Engineering a nanobody against RsfS

The target is ribosomal silencing factor RsfS from Egibacter rhizosphaerae.

Target sequence: MPARRVLDEAAAAAAAKQGQDLRALDLAELLGLTDYFLLLSATSERQLSTILDEVERRVREIGRRPDRREGTADSGWVVIDYGDVVVHAFLEEQRGFYALERLWADAPDVPLAVSASAR

Starting nanobody, numbered sequentially along the chain: QVQLVETGGGLVQPGGSLRLSCTASGFTYTINMMTWYRQAPGKQRELVAVILAVRDITNYTDSVRGRFTISRDNTKNMVYLQMNSLKPEDTAVYYCNVDGDDSWGQGTQVTVSS

Predicted structure:
């Protein structure tokens, strides 16, 4: 399953559950092993959990399971690691979102079809 | 409460090397990111290097890329910064950080002077 297909399904799943600030970074030339980061935020721990459950559900429907899931909703930062795609999901006030954007500011944005990224 | 202790700073000549260490304790959750920052006198604290728990992915600010290496020992919740080819502009107090948290240690002074 291509990494772009996993990225697009994860983004669509997050948007379907009102995920905010969706951004995808193209890291293929920077990292070599991981092709994409998907960044997103949620307004509450409950919404964060709902988004993550939907991401895993829809990506499983296309035949992919995460290699690892790290972090917890109460820490405000959860990572779903598919290998070629890494999903970073944050509570709105978690500074890690900002730090990742700044540290990889040179990574190209990946256009996403979902409306949440227009916010 | 998260507590951060930085060690390994000192006085070195230009071209020298130092290895900084950071011990993080008092956390009850999985750490996703460990970061080194530095602050020179009269300047804002700036990012230096990052390591993510996911696949040990690293990145660096441009001024240190190729000279500094961040690594970690997740069995001991320690992060390291190997600093080679040190320059006077690397002079600063160095701080580690966990997950972008507001908690900070005392830092460790690095001074690069001929």
């Amino acid at each position: 399953m291509p990494a772009r297909r996993v990225l697009d399904e994860a983004a669509a799943a997050a948007a379907a559950k009102q995920g905010q600030d969706l951004r995808a970074l193209d890291l293929a030339e920077l990292l070599g092993l991981t092709d994409y980061f998907l960044l997103l935020s949620a307004t509450s721990e409950r919404q964060l959990s709902t988004i993550l459950d939907e991401v895993e559900r829809r990506v499983r429907e296309i035949g992919r399971r995460p290699d690892r899931r790290e972090g917890t909703a109460d820490s405000g930062w959860v990572v779903i690691d598919y290998g070629d795609v890494v999903v970073h999901a944050f509570l709105e006030e978690q500074r890690g979102f900002y730090a990742l954007e700044r540290l990889w500011a040179d990574a190209p944005d990946v256009p996403l079809a979902v409306s949440a990224s227009a916010r | 409460q998260v507590q951060l202790v930085e060690t390994g700073g000192g006085l070195v000549q230009p071209g020298g090397s130092l290895r900084l260490s950071c011990t993080a304790s008092g956390f009850t959750y999985t750490i996703n990111m460990m970061t080194w920052y530095r602050q020179a006198p009269g300047k804002q604290r700036e990012l230096v290097a990052v390591i993510l728990a996911v696949r040990d992915i690293t990145n660096y600010t441009d001024s240190v890329r190729g000279r500094f290496t961040i690594s970690r020992d997740n069995t001991k919740n320690m992060v390291y910064l190997q600093m080679n080819s040190l320059k006077p502009e690397d002079t600063a107090v160095y701080y580690c950080n966990v997950d972008g948290d507001d908690s900070w240690g005392q830092g460790t002074q690095v001074t690069v002077s001929s």

All structures and outcomes here are computed predictions, and none has been tested by experiment.

The first variant combines N32D, L52F and N59H, which are predicted to make binding far weaker than in the starting design, the initial baseline. There, binder N32 and N59 hydrogen-bond to the target backbone at W77 and L103 respectively, while binder L52 lies against target F37, L100 and W104. The variant cannot be placed reliably on the target, so the cause is unclear.

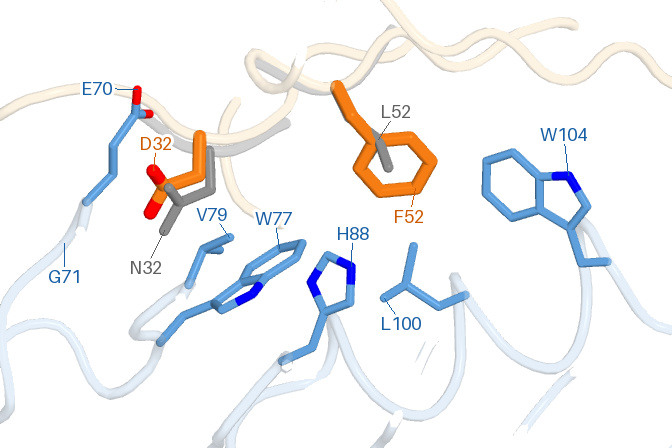
N32D and L52F laid onto the baseline pose near target W77 and W104, with old side chains gray, new ones orange and target residues blue. Dashes in these pictures mark polar contacts in a single prediction; the text follows the consensus of the predictions, so the two can differ.

For N32R, R55H and T58L, the computed result is weaker binding. Binder R32 keeps its contacts with target W77 and adds a hydrogen bond to S75, while binder position 58 stays peripheral. Histidine at 55 replaces salt bridges to target D67 and D81 with a hydrogen bond to D81. Being mostly neutral, it probably complements this acidic pair less well.

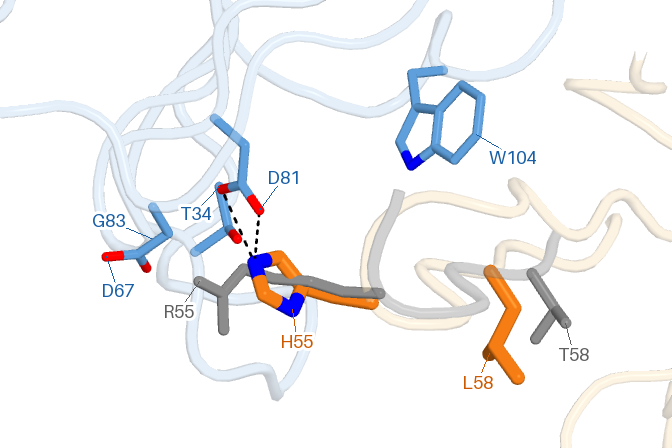
R55H and T58L with target D67, D81 and W104.

Predicted affinity after Y29W, R55K and I57V stands below the baseline's. Binder W29 still touches target S75, but the lysine pairs with target D81 without D67, and the shorter valine loses target F37. Retaining charge may not be enough, since arginine's broad guanidinium group spans neighboring carboxylates more readily than lysine's amine.

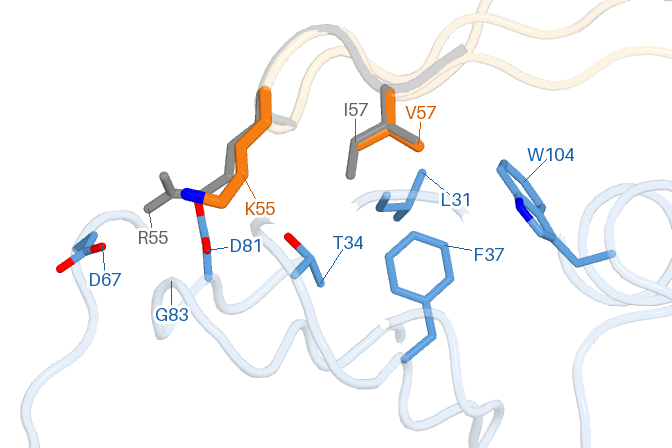
R55K and I57V with target F37, D67 and D81.

Introducing R55T, I57Y and N59L decreases the modelled affinity. The nanobody shifts, bringing its Y57 to target D81 and its L59 to target L31, F37 and W104, the patch its I57 had covered. Binder T55 moves toward target W77, and the new contacts apparently fail to repay the lost salt bridges.

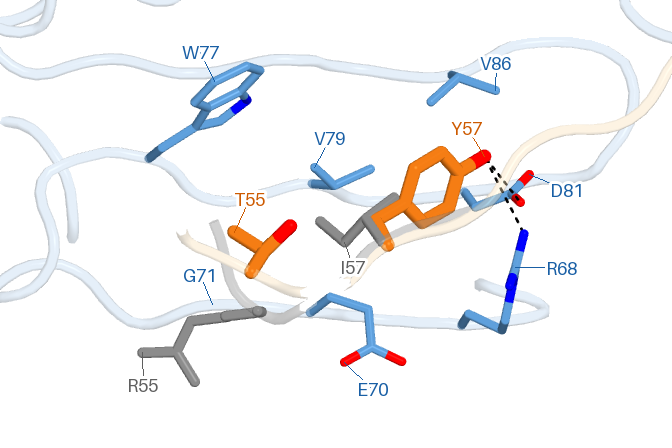
I57Y and R55T near target E70, W77 and D81, with the old binder laid onto the new pose.

N32D, A53M and R55K make predicted binding far weaker. Binder D32 loses the backbone hydrogen bond to target W77 and puts a negative charge beside target E70, a likely repulsion. Binder M53 only grazes that glutamate, and the lysine again misses target D67, despite new hydrogen bonds to T34 and G83.

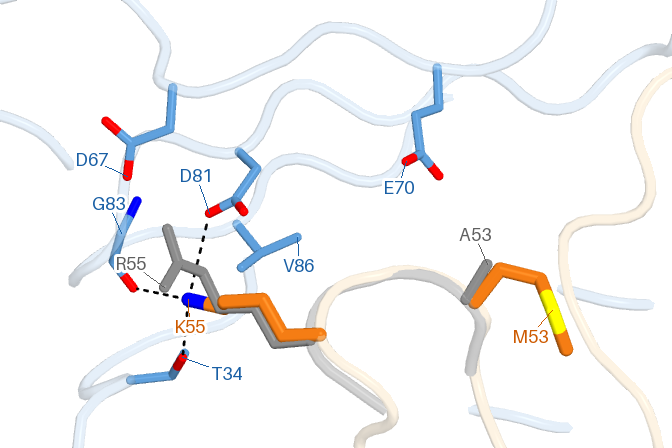
R55K and A53M with target D67, E70 and D81.

The calculation for T30W, L52F and D102S gives essentially unaltered binding. Binder W30 engages target E70 and G71, and the larger F52 additionally reaches target W77 and H88. However, the serine gives up a salt bridge to target R95, and binder V50 and I57 lose target W104. Gains and losses may cancel, and the baseline is kept.

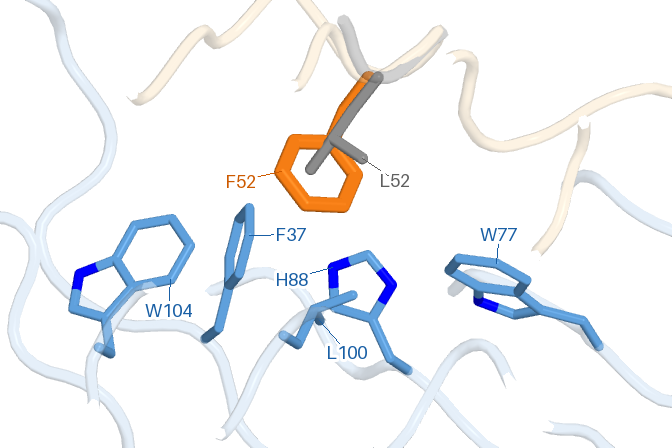
L52F among target F37, W77, H88, L100 and W104.

Expected affinity after N32F, R55E and D102S falls far below the baseline's. No dependable bound arrangement emerges. Charge reversal is a plausible cause, since glutamate would face target D67 and D81 where arginine paired with them, but its effect is not isolated.

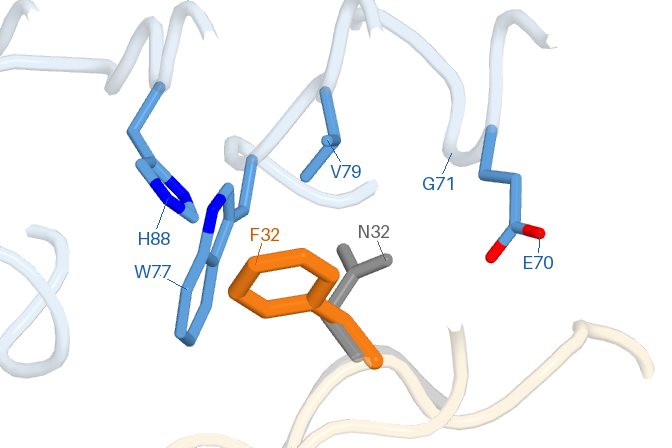
N32F laid onto the baseline pose near target E70, W77 and V79.

Introducing N32H, R55Y and D99T greatly decreases predicted affinity. Binder N32 and D99 both touch target W77 in the baseline, and tyrosine cannot reproduce the salt bridges of binder R55. Either disturbance could matter, but the variant's placement is too uncertain to tell.

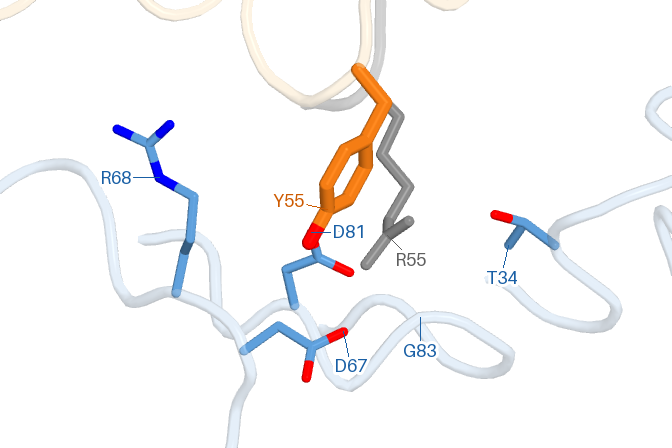
R55Y laid onto the baseline pose near target D67 and D81.

With N59H alone, modelled binding is better, and this variant becomes the baseline. Histidine preserves the hydrogen bond to the backbone of target L103 and the contact with W104, and now also rests against L103. The ring plausibly adds packing without sacrificing polar bonding. Elsewhere, binder V50 loses target W104, and binder D62 no longer sits near the like charge of target D106. N59H by itself therefore does not explain the first variant's loss.

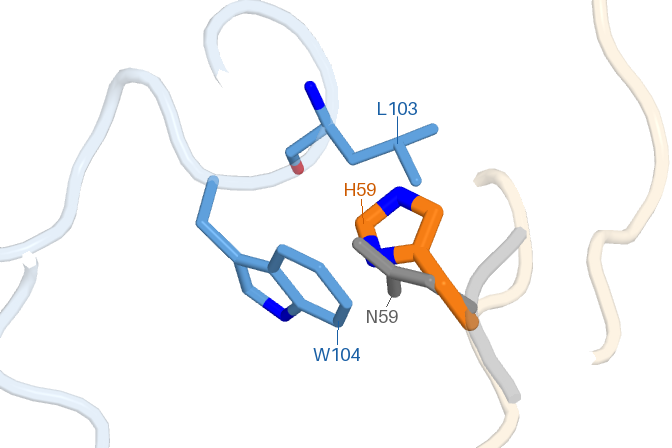
N59H with target L103 and W104.

A53T, D99N and G100K make predicted binding stronger, and all are carried forward. Binder N99 leaves target W77 for Y98, forming a backbone hydrogen bond. Binder K100 lies along target F97 and Y98 and hydrogen-bonds to their backbone, where glycine only brushed target R95. Lysine's long hydrocarbon stem can suit such aromatic neighbors. Binder T53 makes no lasting contact, so the CDR3 mutations at 99 and 100 are the likelier contributors.

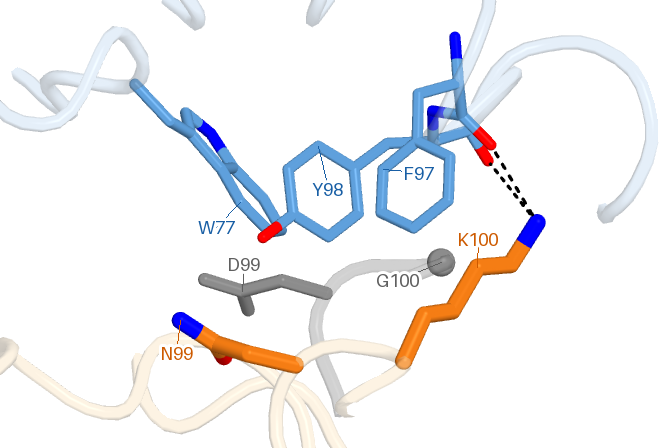
D99N and G100K with target W77, F97 and Y98.

For V54R, the computed result is far weaker binding. Binder V54 fits against target V79, D81 and V86. Although the aspartate might seem to invite arginine, no reliable complex is found, suggesting that this partly hydrophobic site cannot accommodate a long, charged side chain.

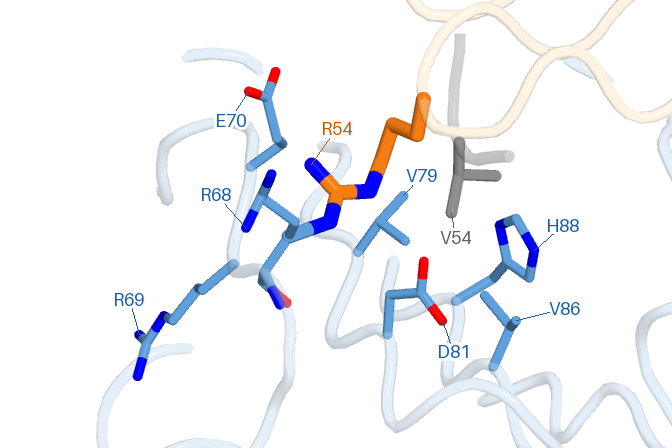
V54R with target V79, D81 and V86.

Predicted affinity after N32E, L52E and I57F stands far below the baseline's. The new contacts cannot be assigned. In the baseline geometry, binder E52 would bring charge against target F37 and W104, binder E32 would approach acidic target E70, and the phenylalanine might crowd the patch that isoleucine fills.

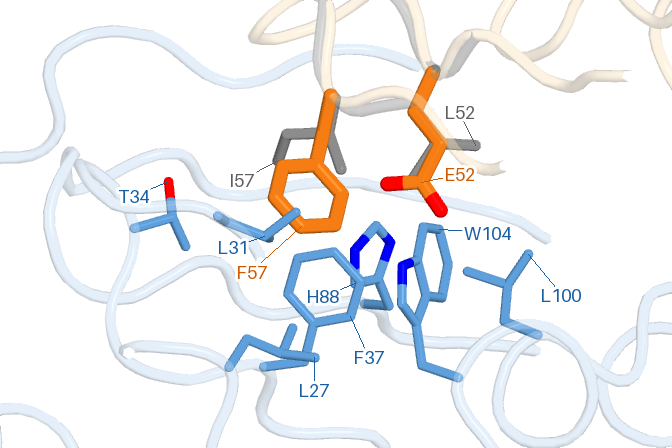
I57F and L52E laid onto the baseline pose near target L31, F37 and W104.

Introducing Y29F, N32H and K100G sharply decreases the expected affinity. Binder Y29 has no steady contact to lose, but histidine alters a neighbor of target W77, and glycine removes the side chain lying along target F97 and Y98. These are the likelier causes, though no trustworthy arrangement confirms it.

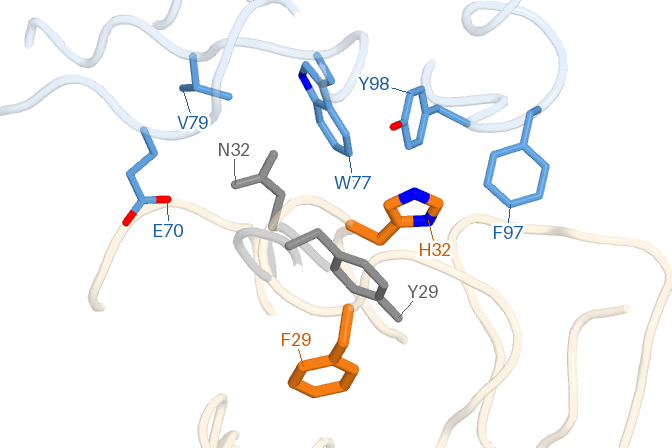
N32H and Y29F with target W77, F97 and Y98.

With T53D, V54W and H59L, modelled binding is far worse. The complex is poorly defined. Tryptophan may overfill the valine's site beside target V79 and V86, consistent with V54R, but the variant also adds negative charge near an acidic surface and removes the favorable histidine at target L103.

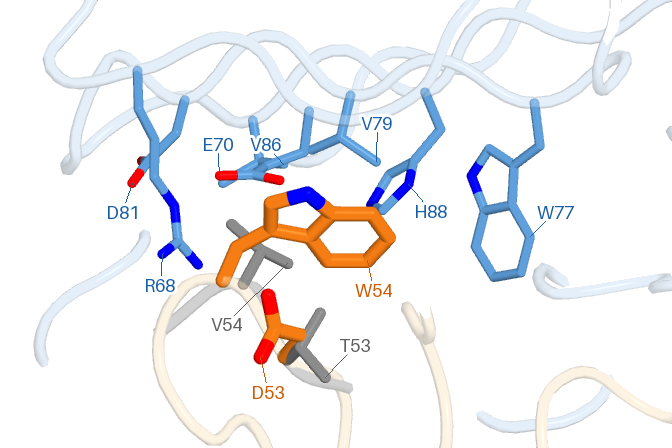
V54W and T53D laid onto the baseline pose near target E70, V79 and V86.

N32D, L52Y and K100R make predicted binding far weaker. Again the nanobody finds no settled position. Aspartate may repel target E70, tyrosine would bring a hydroxyl into the nonpolar patch at target F37 and W104, and arginine may not reproduce lysine's fit against target F97 and Y98.

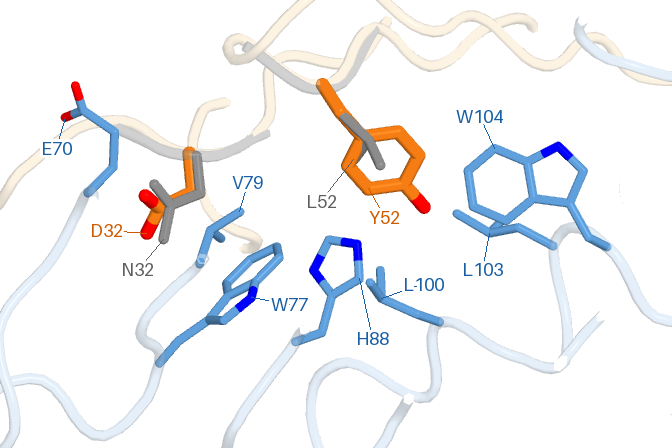
L52Y and N32D laid onto the baseline pose near target E70, W77 and W104.

The calculation for N32L, T53I and T58P gives tighter binding, and this variant becomes the baseline. Where binder N32 touched only target W77, leucine also reaches E70, G71 and V79, plausibly burying more nonpolar surface. Binder I53 and P58 only skim the target, and binder N99 loses some contact with target Y98. Leucine offers the clearest explanation, although proline could also help by stiffening the backbone.

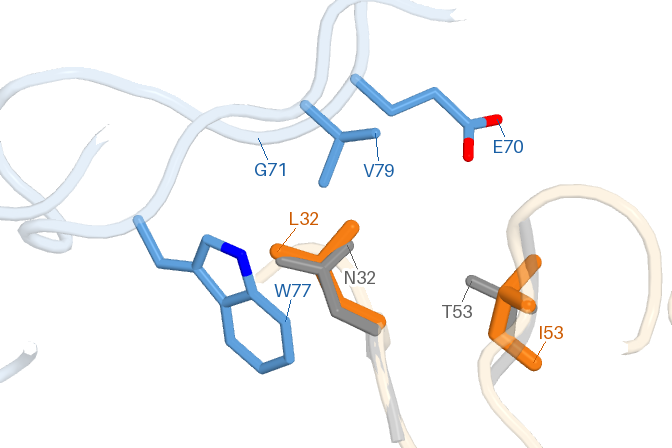
N32L and T53I with target E70, G71, W77 and V79.

Predicted affinity after V50H is below the baseline's. Histidine keeps valine's contact with target L103 and adds packing and a hydrogen bond with W104. Binder H59 and R65 gain polar interactions with target D106, but H59 no longer rests against target L103. The added contacts do not explain the decline, which may reflect that lost packing or the cost of burying a polar ring.

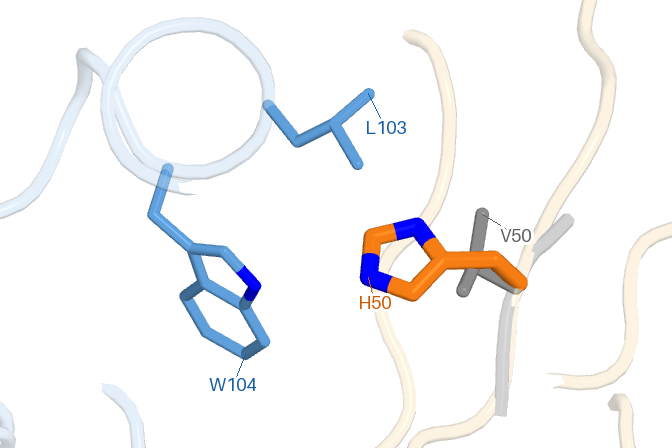
V50H with target L103 and W104.

Introducing L32F, R55L and H59I greatly decreases the modelled affinity. Binder F32 gains target S75 but loses E70 and V79. Binder L55 exchanges its salt bridges for packing against target F37, D81 and V86, and binder I59 lacks the hydrogen bond to target L103. Added hydrophobicity appears a poor substitute for these polar interactions.

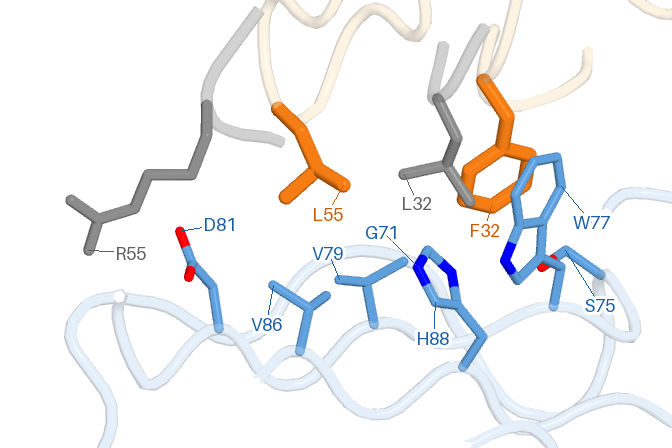
R55L and L32F with target W77, V79, D81 and V86.

The best design carries N32L, A53I, T58P, N59H, D99N and G100K relative to the start. It is predicted to bind far better than the starting nanobody, with a confidently modelled interface.

Final sequence: QVQLVETGGGLVQPGGSLRLSCTASGFTYTILMMTWYRQAPGKQRELVAVILIVRDIPHYTDSVRGRFTISRDNTKNMVYLQMNSLKPEDTAVYYCNVNKDDSWGQGTQVTVSS

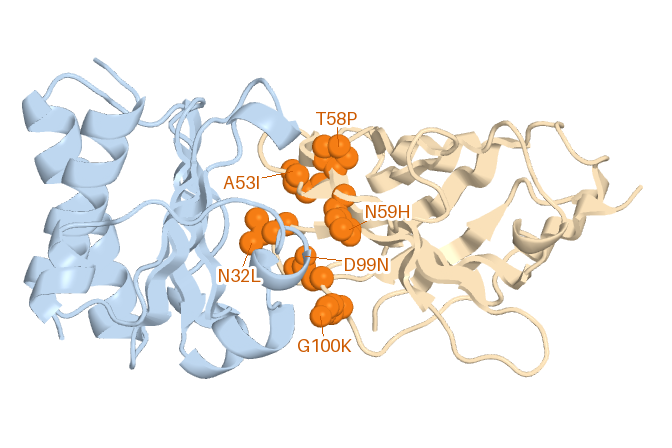
The final complex, with the target pale blue, the binder pale orange and side chains that differ from the start as orange spheres.

Against RsfS, the predictions favor moderately sized hydrophobic side chains combined with well-placed polar ones. Binder L32 covers target W77 and V79, while binder V50, L52 and I57 cover the patch formed by target L31, F37, L100, L103 and W104. Phenylalanine at binder position 52 is tolerated in one combination, and position 54 appears to need something compact like valine. The favored polar anchors are binder R55 against target D67 and D81, binder H59 at target L103, and binder N99 and K100 along target F97 and Y98.

The predictions argue against histidine at binder position 50 and arginine at 54, each tested alone. Less directly, combined mutations argue against acidic or aromatic residues at 32, glutamate or tyrosine at 52, tryptophan at 54, and replacing binder R55, even with lysine.